# Editing a nanobody against an AraC effector-binding domain

The target is an AraC effector-binding domain-containing protein from *Paenibacillus albidus*.

Target sequence: MNTEIVHKGEFTLCGISTRTTNAEEMSGKGRLSQLWQDYFSSSLASRVADPSSQLIYALYTDYESDASGAYTVIVGQDVAAEEVNPADGYQYAKVPEGKYMVFTVPAGPVYEKVAQTWGEIWAYFQNAAEVRTYIGDYECYDSRNADPAEIKIYIGIQ

Starting nanobody, numbered sequentially along the chain: QVQLQESGGGLVQPGGSLRLSCAASGDTSGNLIEGWYRQSPGKQRELVATIAVGGYTFHVYSVKGRFTISRENAKNAWYLQMNSLKPEDTGVYYCHAGDLGFRQSWGQGTQVTVSS

Every structure and binding effect here is a computed estimate, plausible but unmeasured.

## Isoleucine in place of Leu100, asparagine in place of Gly101

Bottom line on these edits: predicted binding is essentially unaffected. Ile100 keeps leucine's contacts with target Tyr141 and Ala149 and adds Ser143 and Ile151. Asn101 hydrogen-bonds to target Ser143, but binder Arg71 loses its bond to target Tyr111, possibly offsetting that. The starting design remains the baseline.

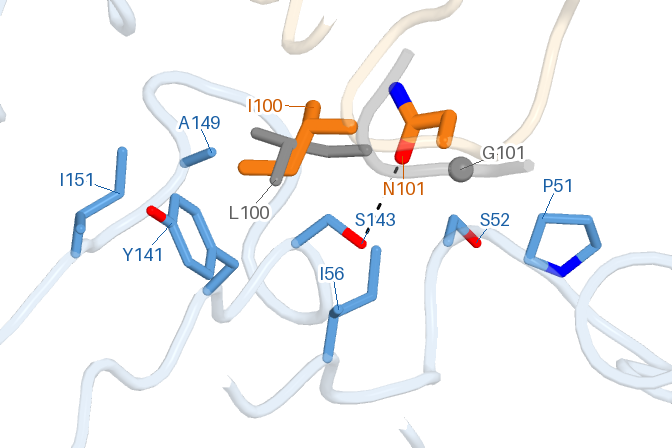
Ile100 and Asn101 near target Tyr141, Ser143 and Ala149, with old side chains gray, new ones orange and target residues blue. Here and below, any dashes link polar atoms that lie close in one sampled model; the description keeps to bonds found in a majority of the models.

## Asparagine in place of Thr50, isoleucine in place of Tyr56

If the binder takes on this pair, its engagement is expected to be severely impaired. In the baseline, Thr50 hydrogen-bonds to target Ser33, and Tyr56 lies against target Glu25, Leu32 and Ser33. The edited binder cannot be placed reliably, so the cause is unclear. Both edits are dropped.

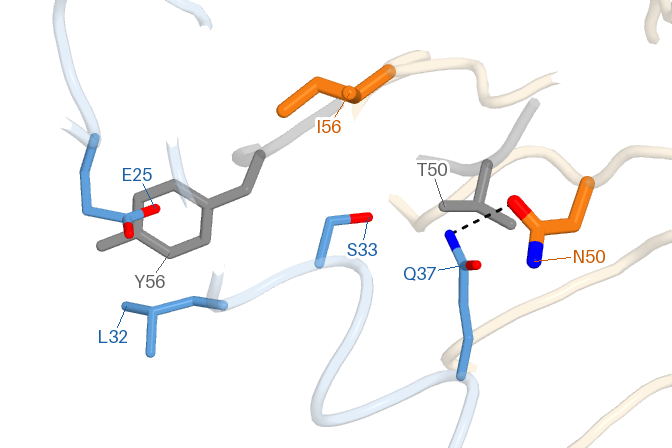
Binder Asn50 and Ile56 with target Glu25, Leu32, Ser33 and Gln37.

## Tryptophan in place of Gly55

In this binder, Trp55 boosts predicted binding. Glycine only grazes target Tyr111, whereas tryptophan nestles among target Asn22, Glu25, Met26, Tyr60, Trp118 and Trp122 and hydrogen-bonds to Tyr71. Its broad ring probably fills an aromatic pocket that glycine leaves empty.

The pose shifts too: binder Ile33 and Glu34 gain backbone hydrogen bonds to target Tyr111, while binder Thr50 and Tyr56 lose their bonds to target Ser33. This design becomes the baseline.

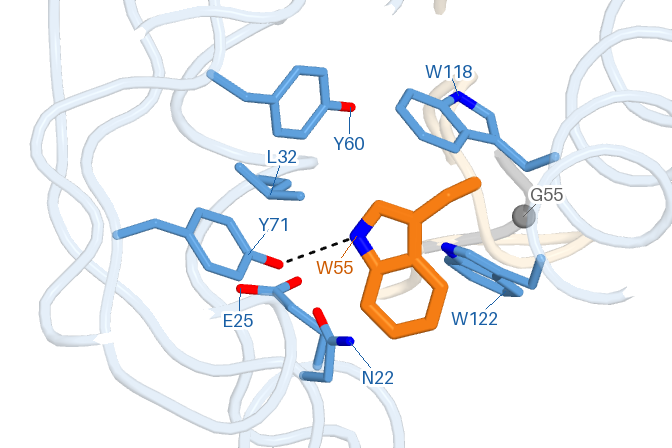
Trp55 among target Tyr60, Tyr71, Trp118 and Trp122, with the old binder laid onto the new pose.

## Aspartate in place of Gly101

Modelled binding after this edit is better than the baseline's. Aspartate turns a glancing contact with target Ser143 into a hydrogen bond, and binder Leu100 moves from target Tyr141 to Ala149. Asparagine made that bond earlier without a gain, so the charge or the different surroundings may also matter. Asp101 is kept.

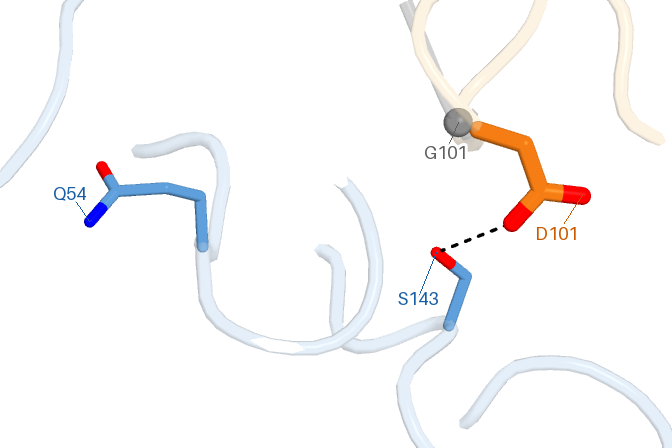
Asp101 with target Gln54 and Ser143.

## Tryptophan in place of Ser29

For the Trp29 design, the computed result is a large loss of binding relative to the baseline. Ser29 forms a backbone-to-backbone hydrogen bond with target Val110. A bulky ring may prevent that close approach, though no dependable pose emerges to show it. Ser29 stays.

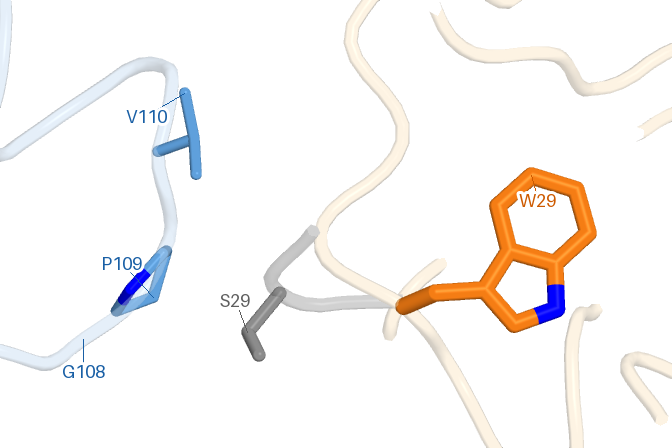
Trp29 laid onto the earlier pose, beside target Gly108, Pro109 and Val110.

## Phenylalanine in place of Tyr56, asparagine in place of His96, leucine in place of Phe102

In simulations of the complex, this design is predicted to bind more favorably than the baseline. Phe56 adds target Glu25 to an existing Met26 contact. Asn96 hydrogen-bonds to target Gln37, which histidine hardly reaches. Leu102 stays on the hydrophobic patch of target Tyr39, Val48 and Ile56, gaining Phe40 and giving up Ala45, Gln54 and Gln77. No single edit can take the credit, and all three carry forward.

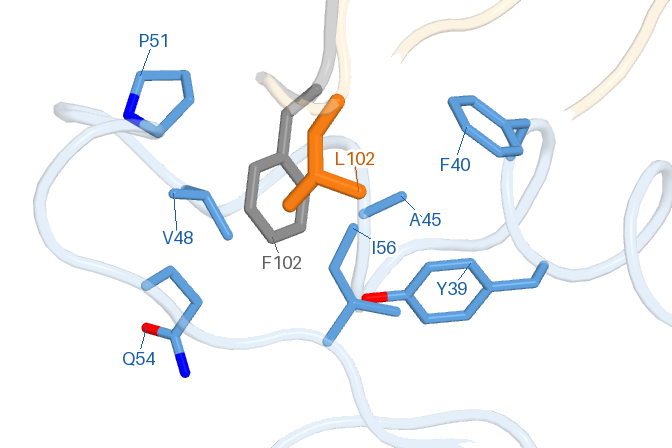
Leu102 with target Tyr39, Phe40, Val48 and Ile56.

## Threonine in place of Glu34, isoleucine in place of Asp101

Bottom line on this pair: much poorer predicted binding. In the baseline, Glu34 rests against target Tyr111 and Asp101 bonds to target Ser143. Isoleucine's side chain cannot hydrogen-bond, but without a trustworthy pose either edit could be responsible. Neither is kept.

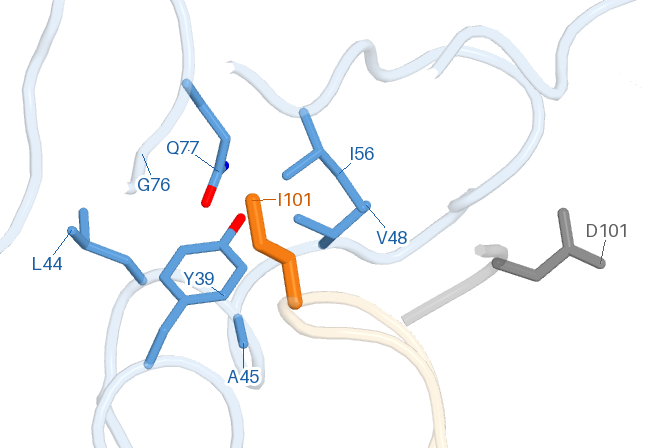
Ile101 laid onto the earlier pose, with target Tyr39, Val48 and Ile56.

## Lysine in place of Phe58, asparagine in place of His59

With these edits, the binder's engagement is expected to be enhanced. Phe58 leans on target Tyr111, while Lys58 finds no lasting partner. His59 bonds to target Glu25 and touches Leu32 and Ser33, while Asn59 only brushes Ser33. These lost contacts do not explain the gain, but the design becomes the baseline.

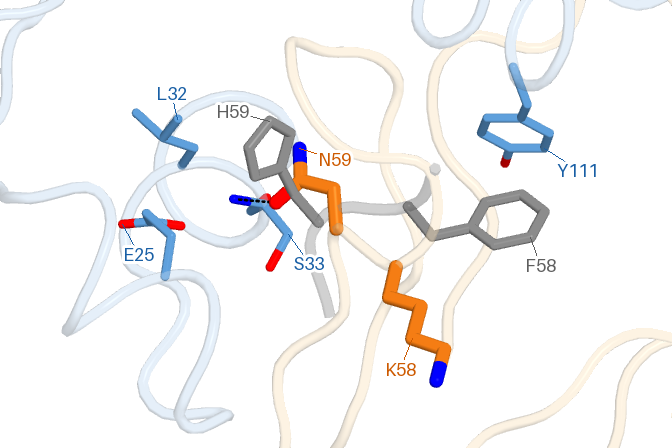
Lys58 and Asn59 with target Glu25, Leu32, Ser33 and Tyr111.

## Methionine in place of Phe56

In this binder, Met56 does not appreciably alter predicted binding. It touches target Glu25 and Met26 just as phenylalanine does, suggesting that a flexible nonpolar chain can stand in for the ring here. The baseline keeps Phe56.

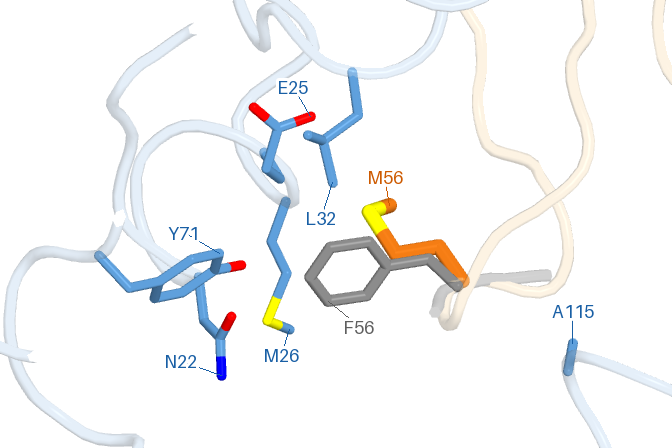
Met56 with target Glu25, Met26 and Leu32.

## Phenylalanine in place of Asn59

Binding with Phe59 is expected to be better than the baseline's. Where asparagine hardly meets the target, the ring settles against target Glu25 and Met26, probably burying their nonpolar portions. Binder Phe56 leaves those residues for target Leu32, Trp55 picks up target Met26, and binder Ile33 regains its backbone bond to target Tyr111. Phe59 carries forward.

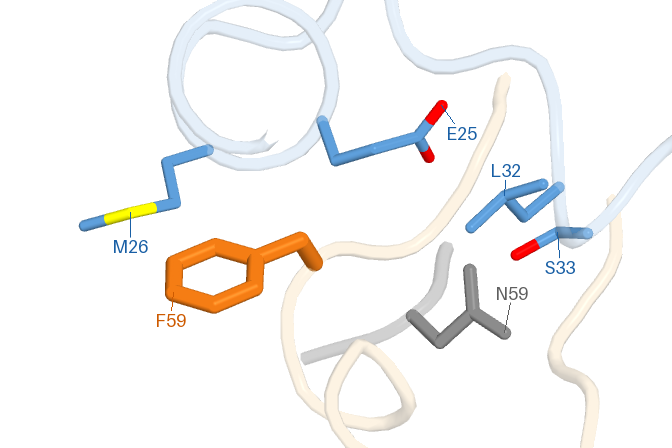
Phe59 with target Glu25, Met26, Leu32 and Ser33.

## Aspartate in place of Glu34, leucine in place of Trp55

Computed binding for this design shows a loss relative to the baseline. Asp34 hydrogen-bonds to target Tyr111 but lacks glutamate's packing. Leu55 still reaches target Tyr60, Trp118 and Trp122 and adds Leu32, but cedes Asn22, Glu25 and Met26 to binder Phe56. Leucine may fill the pocket less completely, though its effect is not isolated. Both edits are dropped.

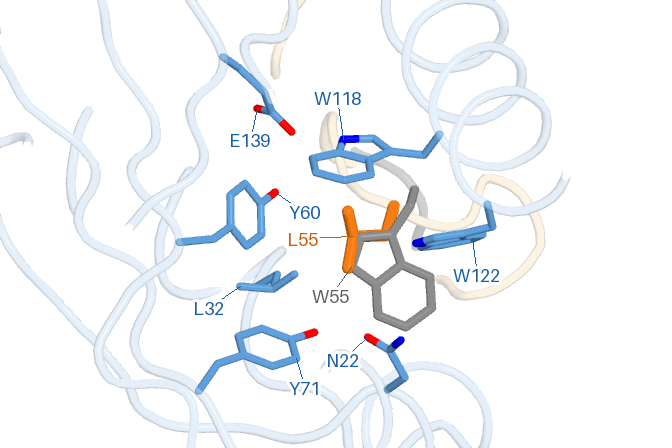
Leu55 with target Leu32, Tyr60, Trp118 and Trp122.

## Serine in place of Gly35, tyrosine in place of Asn96

In complex with the target, this design is predicted to bind far less favorably than the baseline. Ser35 gains a hydrogen bond to target Gln37, while Tyr96 trades asparagine's bond to that residue for packing. Binder Thr50 and Leu47 lose packing against target Gln37 and Gln34, respectively. Two larger side chains may crowd this polar spot, and neither is kept.

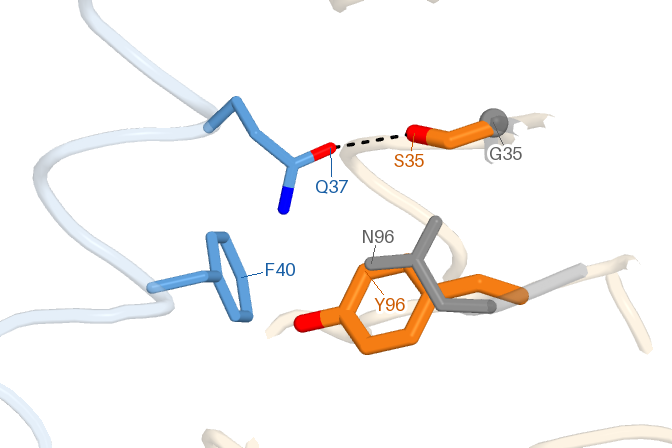
Ser35 and Tyr96 with target Gln37 and Phe40.

## Glycine in place of Asp101

Bottom line on restoring glycine: poorer predicted binding. The hydrogen bond to target Ser143 disappears, and binder Phe56 slips from target Leu32, Ser33 and Trp36 to Met26. Single edits in both directions now favor aspartate over glycine, so Asp101 stays.

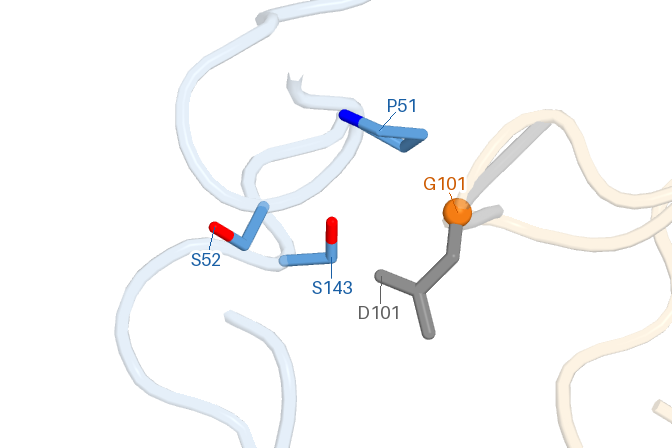
Gly101 with target Pro51, Ser52 and Ser143.

## Asparagine in place of Ala52

If the binder takes on Asn52, its engagement is expected to be greatly impaired. Both side chains touch target Ser33 and Trp36, but with asparagine, binder Trp55 loses target Asn22, Glu25 and Met26. The larger, polar residue may fit poorly in a tight space and displace the loop. Ala52 stays.

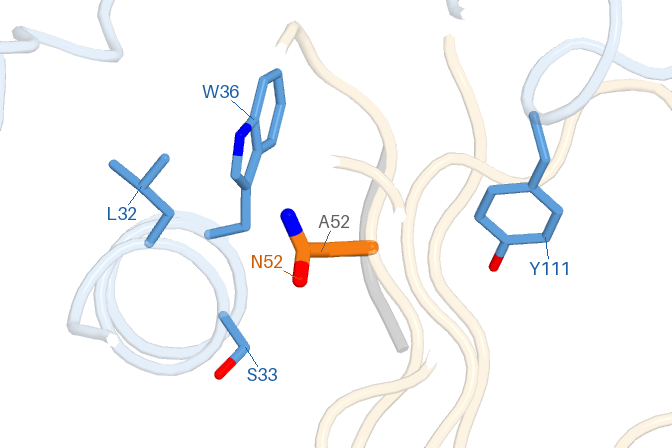
Asn52 with target Leu32, Ser33, Trp36 and Tyr111.

## Phenylalanine in place of Glu34, histidine in place of Thr50, isoleucine in place of Leu100

In this binder, the trio sharply reduces predicted binding. The original residues contact target Tyr111, the Ser33 and Gln37 pair, and Ala149, respectively. The new design has no reliable pose. Ile100 appeared earlier in a neutral pair, which tentatively points toward the two new rings. The baseline stands.

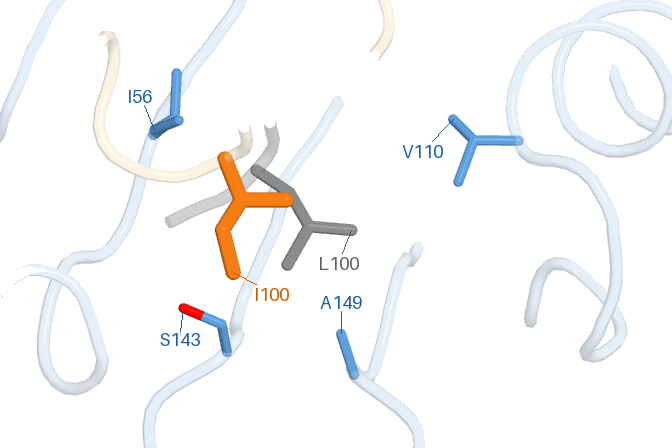
Ile100 laid onto the earlier pose, with target Val110, Ser143 and Ala149.

## Valine in place of Ile33

Predicted binding with Val33 is on par with the baseline's. Valine keeps the contacts with target Trp36, Gln37 and Phe40 and the backbone bond to Tyr111, so isoleucine's extra carbon seems dispensable. The baseline retains Ile33.

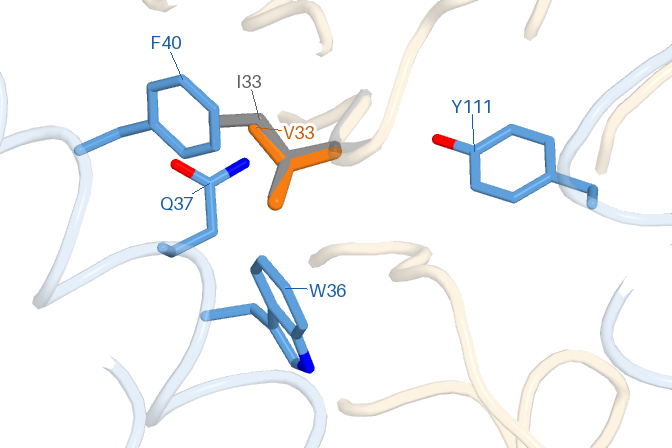
Val33 with target Trp36, Gln37, Phe40 and Tyr111.

## Tyrosine in place of Leu32, isoleucine in place of Asp99

For this design, the computed result is a large loss of binding. Binder Leu32 sits among target Trp36, Phe40 and Tyr141, while Asp99 only skims Phe40. Tyrosine may be too large for that aromatic cluster, or losing aspartate may reshape its loop. The pose is too uncertain to tell, and both edits are dropped.

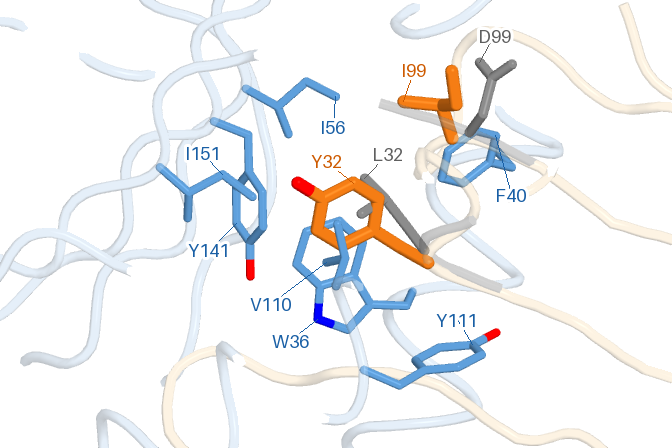
Tyr32 and Ile99 laid onto the earlier pose, with target Trp36, Phe40 and Tyr141.

## Tyrosine in place of Phe56, histidine in place of Phe59

In simulations, this design is predicted to bind less favorably than the baseline. Position 56 moves from target Leu32, Ser33 and Trp36 to Glu25 and Met26, and His59 holds no stable contact, although Trp55 gains a hydrogen bond to target Tyr71. The more polar pair seems to cover this surface less well and is not kept.

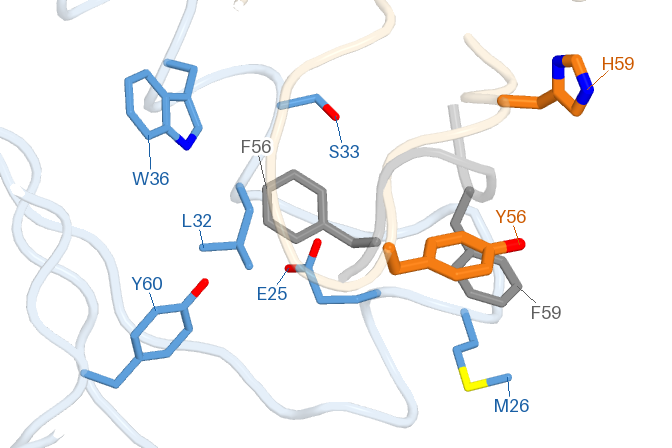
Tyr56 and His59 with target Glu25, Met26, Leu32 and Trp36.

## What this target wants from a binder

The best design carries Trp55, Phe56, Lys58, Phe59, Asn96, Asp101 and Leu102. It is predicted to bind far better than the start, with a confidently modelled interface.

Final sequence: QVQLQESGGGLVQPGGSLRLSCAASGDTSGNLIEGWYRQSPGKQRELVATIAVGWFTKFVYSVKGRFTISRENAKNAWYLQMNSLKPEDTGVYYCNAGDLDLRQSWGQGTQVTVSS

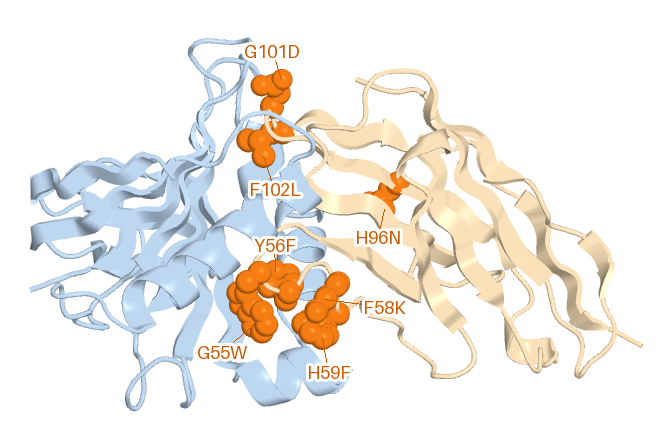
The final complex, with the target pale blue, the binder pale orange and side chains that differ from the start as orange spheres.

The predictions favor a large aromatic at binder position 55, facing target Tyr60, Trp118 and Trp122. Beside it they favor nonpolar side chains: Phe59 against target Glu25 and Met26, and Phe56 against target Leu32 and Trp36. Medium-sized aliphatic residues at binder positions 32, 33 and 102 suit the hydrophobic surface around target Phe40.

The favored polar contacts run from binder Tyr37, Thr50 and Asn96 to target Gln37, and from Asp101 to target Ser143. Backbone hydrogen bonds link binder positions 29, 33 and 34 to target Val110 and Tyr111.

The predictions disfavor added bulk where the binder already lies close, most clearly tryptophan at 29 and asparagine at 52, and they disfavor glycine at 101. Designs that replace binder Leu32, Glu34 or Thr50, or enlarge positions 35 and 96, also fare worse, though those edits appear only in combinations.